# Substitutions in a minibinder against a MarR family regulator

The target is a DNA-binding MarR family transcriptional regulator from Microbacterium sp. AK009.

Target sequence: MTADSVSRAHTAGAVSGASQAQVEEALLNATPQAMTGALALVGIGTLVRKLLDERLGESGMSVRHLSVLGHVRGRPGMSMAELAQRIGITNQSMHTTVHQLLERGLIEPAGPLSRGRSSALRITPDGTHQLMQALNVVAEVDQIVNLDKHTTSAILDAAVRIAKR

Starting binder sequence: SDDEKRAALEALIEKMKKKLVDDHEEIMKRWNKVKANPGAEGAKEELEKVLEDMIDNLILFFDYLDAAKML

Predicted complex (target, then binder):
């Protein structure tokens, strides 16, 4: 191994001041040479989520906030436990996120409760405004990711195949 | 029967998949329109309507996938 070969490999892996840990993460998550289709999807999903969280973070939002807020809007009156199940997050994570959204006035308890301490939730006008702002960020990121119709359809086909297994 | 329910649900999933692909294209087109002229009359409202439709359709798509998994 020549010094030039080592230097080039190190430089390629350490783009823009990336640490050794960041280089290792990139090699484990993203390189097409080291990956099957499943690993590629995990790696790209991680990159897109990080970009979304970065852009949403400018307004104090995250992908988690967006997901919860969107589901509360789409399913008014649904309990926190049921929302957590549909979103695919833990009850603890849901309670944390709901508390943050309540504190910010983006959601509120919906009318009389049907049972127990699991309160139904609804989106507020401020929450609807914030959701639309977050969805505009998603559209901006879509321009960056720039998937064509064929690729988008193929990704959705994979989701269907996974669900049918 | 469960077979009939599964067949109907699969048809709905396929239609919703196609709708989501169309939503994606429409969002990209309308986002570019708003970016090119942010003050255009009605352009922002049109984008927001498609974004609302998209999130509703996305939630339904995954609900249908979950339902199909159970049957």
């Amino acid at each position: 191994m020549t010094a030039d070969s080592v230097s080039r490999a190190h430089t390629a892996g350490a783009v823009s001041g990336a640490s050794q840990a960041q280089v290792e993460e990139a090699l484990l998550n993203a390189t097409p040479q080291a990956m099957t289709g499943a690993l590629a999807l995990v790696g790209i999903g991680t990159l897109v989520r990080k970009l979304l969280d970065e852009r949403l973070g400018e307004s104090g939002m995250s992908v988690r906030h967006l997901s919860v807020l969107g589901h509360v809007r789409g399913r008014p009156g649904m309990s926190m436990a049921e929302l957590a199940q549909r979103i695919g997050i833990t009850n603890q994570s849901m309670h944390t996120t709901v508390h943050q959204l309540l504190e910010r006035g983006l959601i509120e308890p919906a009318g009389p409760l049907s049972r127990g301490r699991s309160s139904a939730l609804r989106i507020t006008p401020d929450g609807t405004h914030q959701l639309m702002q977050a969805l505009n960020v998603v559209a901006e990121v879509d321009q960056i990711v720039n998937l064509d119709k064929h690729t988008t359809s193929a990704i959705l086909d994979a989701a269907v195949r996974i669900a049918k297994r | 029967s469960d077979d009939e329910k599964r067949a109907a649900l699969e048809a709905l999933i396929e239609k919703m998949k196609k709708k989501l692909v169309d939503d994606h294209e429409e969002i990209m087109k309308r986002w570019n329109k708003v970016k090119a002229n942010p003050g255009a009359e009605g352009a922002k409202e049109e984008l927001e309507k498609v974004l609302e439709d998209m999130i509703d359709n996305l939630i339904l798509f995954f609900d249908y996938l979950d339902a199909a998994k159970m049957l």

Every structure and binding outcome described here is a prediction drawn from a modeled interface, not a measurement.

## K69R

When K69R is introduced into the starting design, predicted binding holds steady. K69, on the binder's second helix, only grazes target A163, whereas the arginine rests against it. Binder L51 also gains contact with target M132. The added contact brings no clear benefit, and the substitution is not kept.

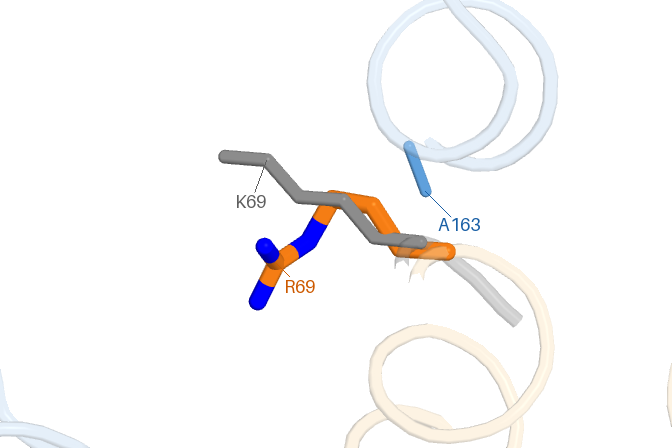
K69R beside target A163, with the old side chain in gray, the new one in orange and the target in blue. Only one of the repeated predictions is pictured each time, with dashes for its possible hydrogen bonds; the text counts only contacts that most of the models share.

## A68V

Predicted binding after A68V is better than that of the starting design. The alanine, late in helix 2, makes no lasting contact with the target, but valine reaches target A163. A somewhat larger nonpolar group plausibly fills a gap there. Binder L51 again meets target M132, which was not enough to help K69R. A68V is carried forward.

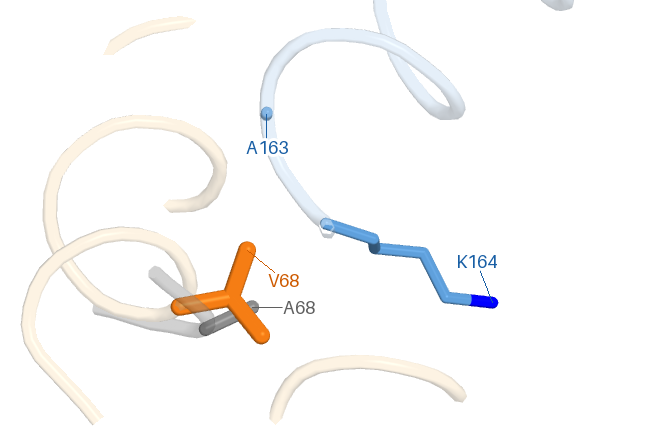
A68V with target A163 and K164.

## D63K

The D63K variant is predicted to bind less strongly than the best design so far. D63, on helix 2, forms salt bridges with target R75 and R86. Lysine gives these up and places a positive charge near R75. Exchanging attraction for repulsion at this basic patch is the likely cause, and the aspartate stays.

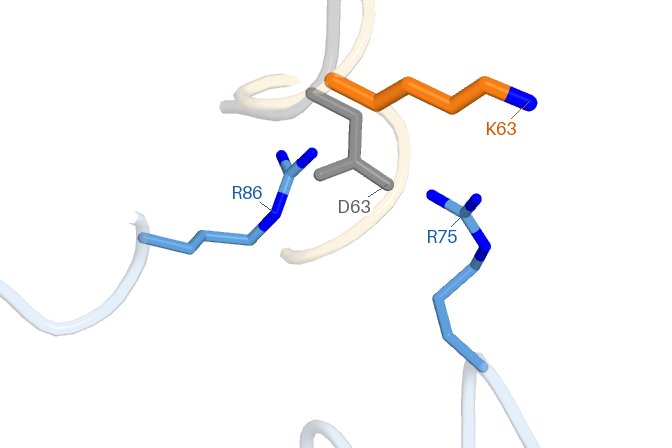
D63K with target R75 and R86.

## E4D

The modeled grip of the E4D variant neither tightens nor loosens. Position 4 lies at the start of helix 1, where neither acid engages the target. Elsewhere, binder V68 gains contact with target K164, while binder I27 and N32 let go of target A139 and Q143. The substitution is set aside.

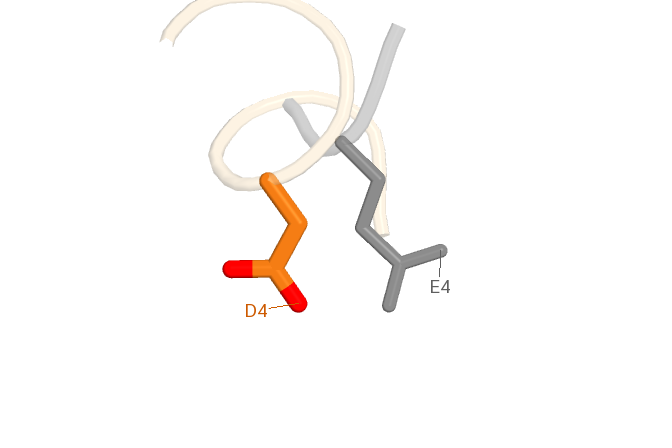
E4D, with no target residue near enough to be drawn.

## K17A

When K17A enters the best design so far, predicted binding declines sharply. K17, on helix 1, lies against target L156 and forms a salt bridge with target D157. Alanine preserves the L156 contact but cannot pair with the acid, which suggests that the charged tip is what matters. Some other contacts also fall away, and a new salt bridge from binder D22 to target K149 does not compensate. K17 is retained.

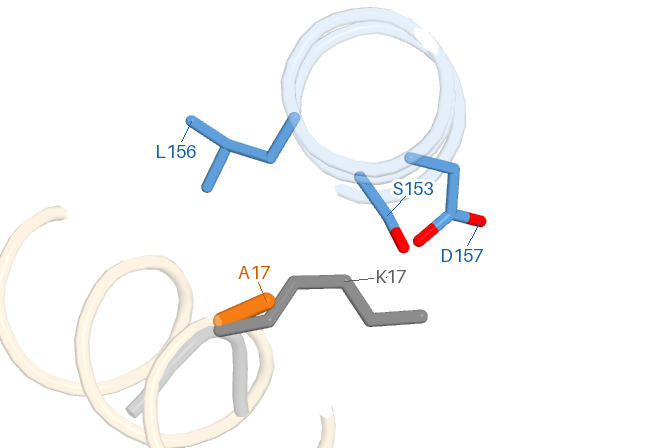
K17A with target S153, L156 and D157.

## R6K, N32R and D63K

Computed binding after R6K, N32R and D63K is worse than that of the best design so far. On helix 1, position 6 loses a glancing contact with target K164, and R32 preserves the hydrogen bond to target Q143. K63 again sets a positive charge beside target R75, although binder D66 now pairs with target R86. Since D63K is harmful alone, it is the probable cause. The set is not adopted.

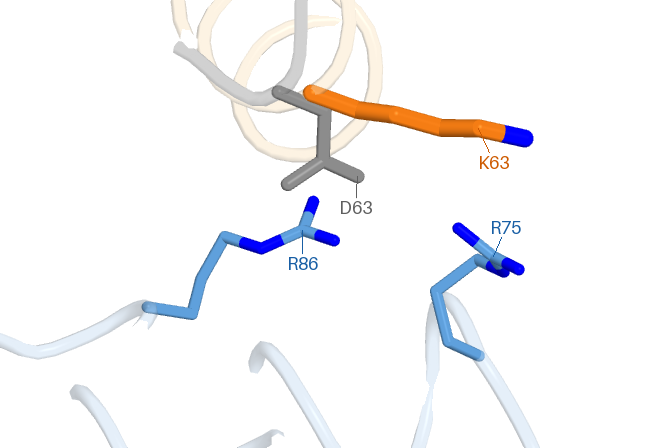
D63K in the combined variant, with target R75 and R86.

## F61Y

In the model, the F61Y variant seems to bind less strongly than the best design so far. F61, on helix 2, sits against the nonpolar target residues L156 and V160. Tyrosine stays on L156 and hydrogen-bonds to its backbone, but leaves V160. Accommodating a hydroxyl on this greasy surface may cost more than the new bond returns, and phenylalanine stays.

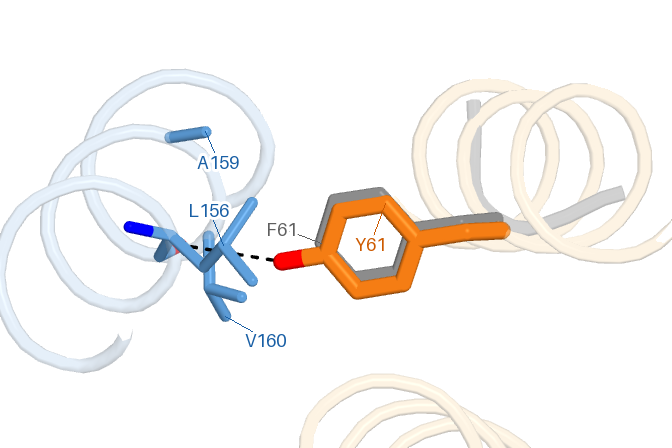
F61Y with target L156, A159 and V160.

## A36E

The predicted grip of the A36E variant is essentially unchanged. Position 36, at the far end of helix 1, makes no persistent target contact as either alanine or glutamate, so the new charge apparently has no partner to attract or repel. The substitution is not kept.

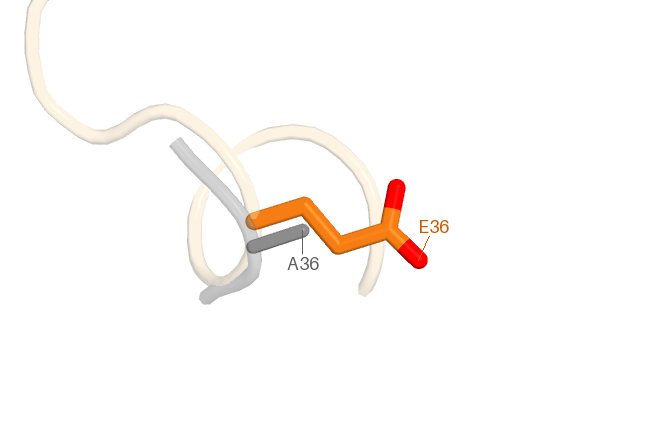
A36E, with no target residue within drawing range.

## L51F

With L51F in the best design so far, predicted binding holds steady. Leucine and phenylalanine at this helix 2 position both contact target M132, L135 and N136. Nearby, binder M28 replaces I27 against target A139, and binder W31 gains a hydrogen bond to target N136. The site appears to accept a larger hydrophobic group without rewarding it, and leucine remains.

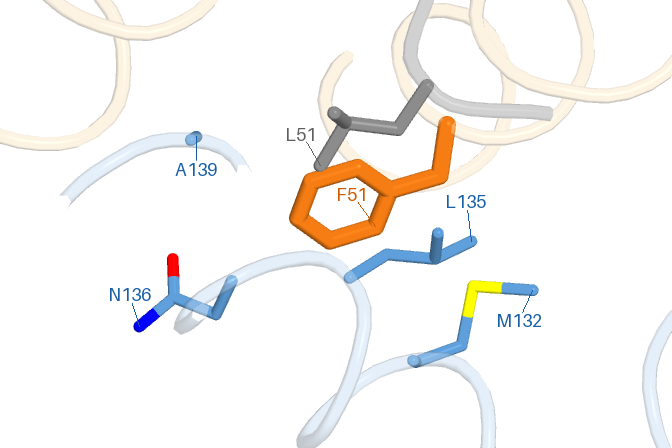
L51F with target M132, L135, N136 and A139.

## I27V, L47I and E52T

Predicted binding after I27V, L47I and E52T falls below that of the best design so far. On helix 1, the shorter V27 no longer reaches target A139. On helix 2, position 47 still only brushes target N136, while T52 keeps contact with target M132 and adds target R73.

Removing an acid near R73 could be unfavorable, as could the lost packing, although I27 also parts from A139 in the harmless E4D and L51F variants. No single substitution can be blamed, and all are dropped.

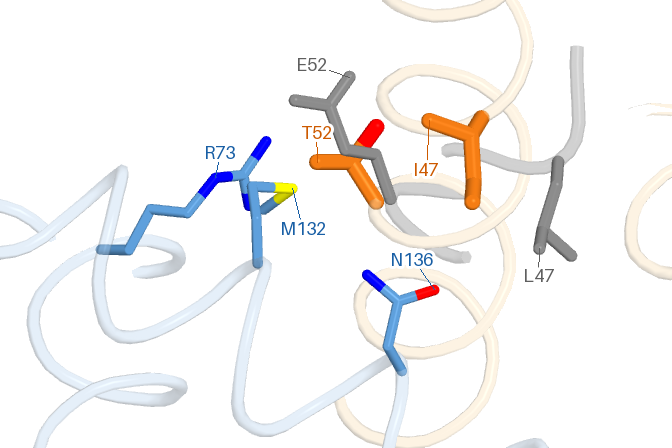
E52T and L47I with target R73, M132 and N136.

## E48K

The E48K variant is predicted to bind far more strongly than the best design so far. E48, on helix 2, lies against target M132, whereas the lysine has no stable target contact, and the binder settles into a shifted pose. Binder K17 gains a hydrogen bond to target S153, and binder D22 and E25 form salt bridges with target K149. In exchange, binder E10, I13 and L20 lose their packing against target K164, V160 and L156, respectively.

The benefit probably comes from the new seating as a whole, though the contacts do not show why the charge reversal produces it. E48K is carried forward alongside A68V.

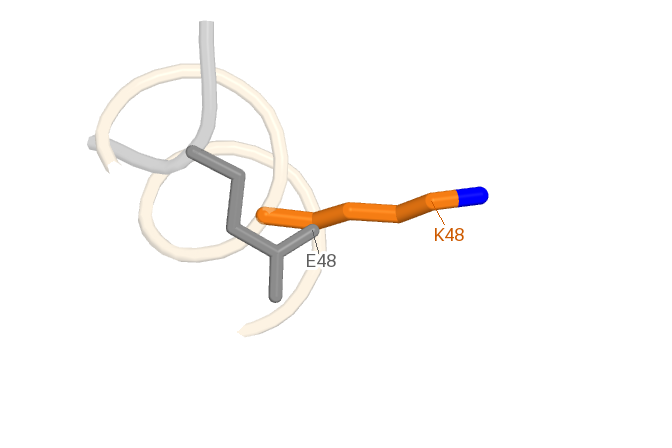
E48K, with the previous binder laid onto the new pose and no target residue close enough to be drawn.

## M70S

The computed grip of the M70S variant is neither tighter nor looser. At the end of helix 2, neither methionine nor serine holds on to the target, which is consistent with a position indifferent to this change in size and polarity. Methionine remains.

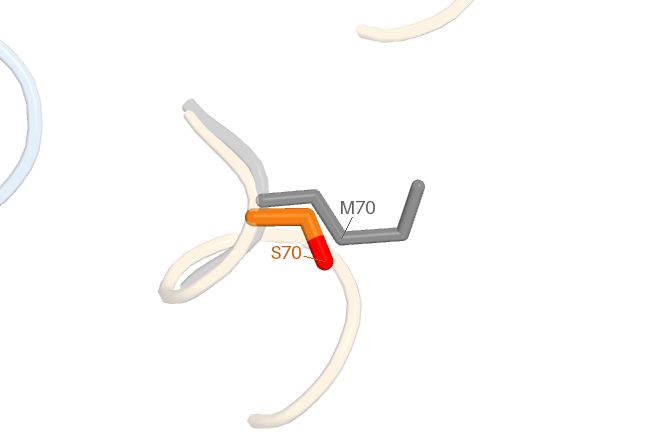
M70S, with no target residue near enough to appear.

## E4D, N32R and K44E

When E4D, N32R and K44E are introduced together, predicted binding improves. Position 4 on helix 1 and position 44 on helix 2 have no regular target contact before or after. R32 keeps the hydrogen bond that asparagine made to target Q143 and also lays its longer side chain against that residue.

That packing is a plausible contributor, but N32R is never tested alone, and its earlier appearance with D63K fared worse. K44E might also act through longer-range electrostatics. All three substitutions are carried forward as a group.

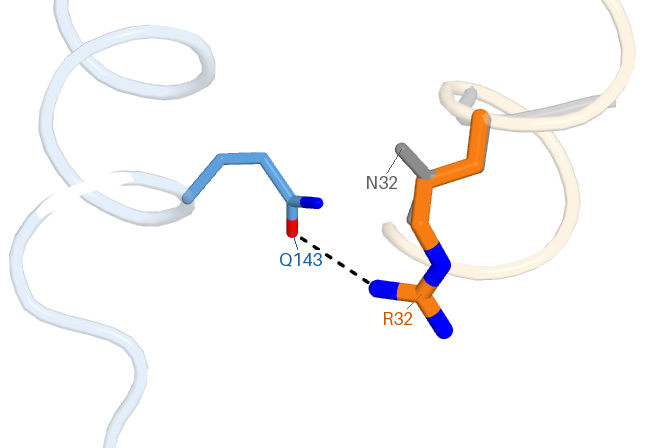
N32R with target Q143.

## L47Q, Y64H and D66A

Modeled binding after L47Q, Y64H and D66A, all on helix 2, is worse than that of the best design so far. Position 47 remains at the fringe of target N136. H64 still touches target L156 but lacks the tyrosine's hydrogen bond to its backbone. A66 forfeits the aspartate's salt bridges to target R75 and R86, although binder D63 picks up R86. Either polar loss could contribute, and the set is rejected.

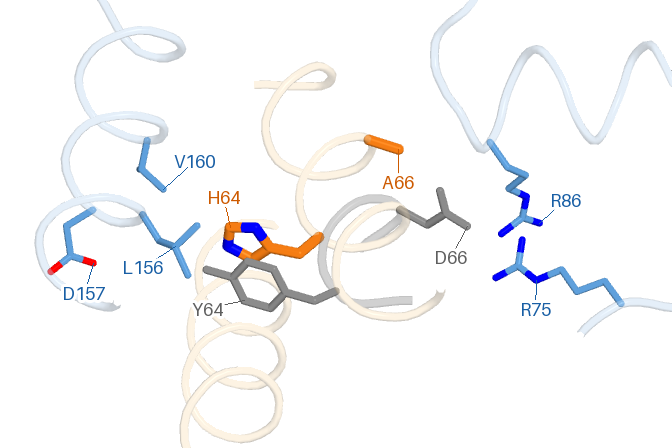
Y64H and D66A with target R75, R86, L156, D157 and V160.

## D66S

The D66S variant seems, in the model, to bind about as strongly as the best design so far. Serine replaces the salt bridges to target R75 and R86 with a hydrogen bond to R86. A small polar group apparently suffices here, perhaps because binder D63 still supplies a negative charge. This cautions against blaming the previous variant's decline on the lost charge alone. D66 stays.

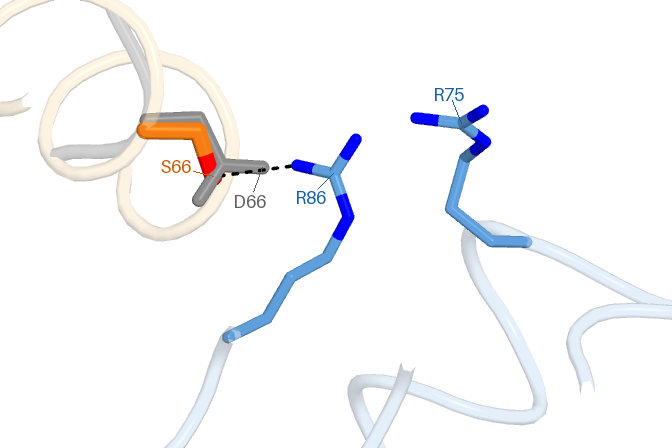
D66S with target R75 and R86.

## K17L, D66H and L71I

The predicted grip of the variant carrying K17L, D66H and L71I loosens. L17 abandons the lysine's contacts with target S153, L156 and D157, including the hydrogen bond and salt bridge, and merely skims target V160. H66 leans on target R86 without the former salt bridges. At the binder's tail, I71 loses the leucine's hold on target A163 and K164. The K17A result makes position 17 a likely contributor, but the effects cannot be separated. None is kept.

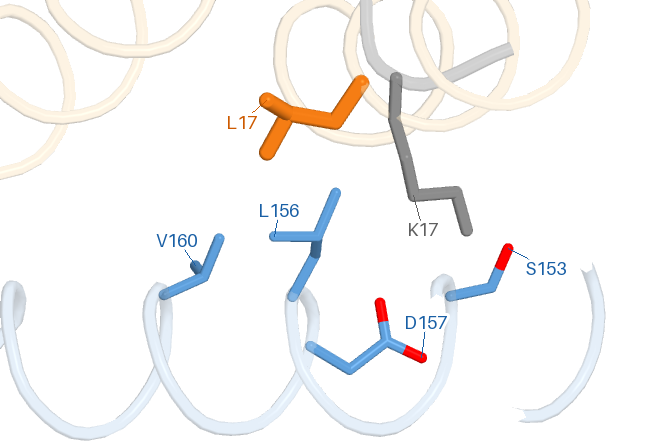
K17L with target S153, L156, D157 and V160.

## E25S, F62A and K69R

When E25S, F62A and K69R are placed in the best design so far, predicted binding declines. On helix 1, S25 still touches target K149 but cannot form the salt bridge. On helix 2, A62 keeps contact with target H71 but no longer covers target G70, and R69 loses the lysine's hydrogen bond to the backbone of target R86. K69R was neutral earlier, but that was before the pose shifted, so any of the three may share the cost. The set is not adopted.

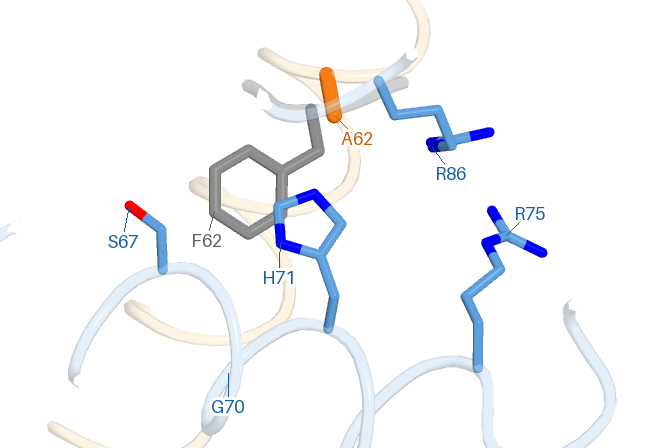
F62A with target S67, G70, H71, R75 and R86.

## The resulting design and what the target favors

The best design overall carries E4D, N32R, K44E, E48K and A68V. It is predicted to bind far better than the starting design, and its interface is modeled with confidence.

Final binder sequence: SDDDKRAALEALIEKMKKKLVDDHEEIMKRWRKVKANPGAEGAEEELKKVLEDMIDNLILFFDYLDAVKML

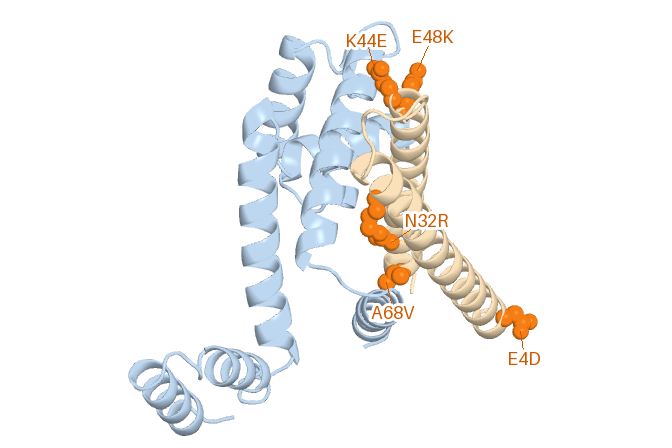
The whole final complex, with the target in pale blue, the binder in pale orange and the side chains that differ from the start as orange spheres.

On binder helix 1, the predictions favor complementary charges and hydrogen bonds. The clearest case is lysine at 17, which engages target S153, L156 and D157. Acids at 22 and 25 pair with target K149, while M28, W31 and R32 cover the target surface from N136 to Q143, although their individual contributions are not isolated.

On helix 2, the favored design presents hydrophobic side chains at 51, 54, 55 and 58 to the target surface around M132 and L135, with F62 over target G70 and H71. An acid at 63 suits the basic patch at target R75 and R86, while position 66 accepts aspartate or serine. Binder Y64 bonds to the backbone of target L156, and V68 and L71 supply nonpolar contact from target V160 to K164. Lysine is strongly preferred to glutamate at binder position 48, apparently through its effect on the pose.

The predictions argue against removing the lysine at 17, placing a positive charge at 63 or, at least in the earlier pose, adding a hydroxyl to F61. Extra bulk at 51 offers no clear gain, and neither do the single substitutions tried away from the interface at 4, 36 and 70.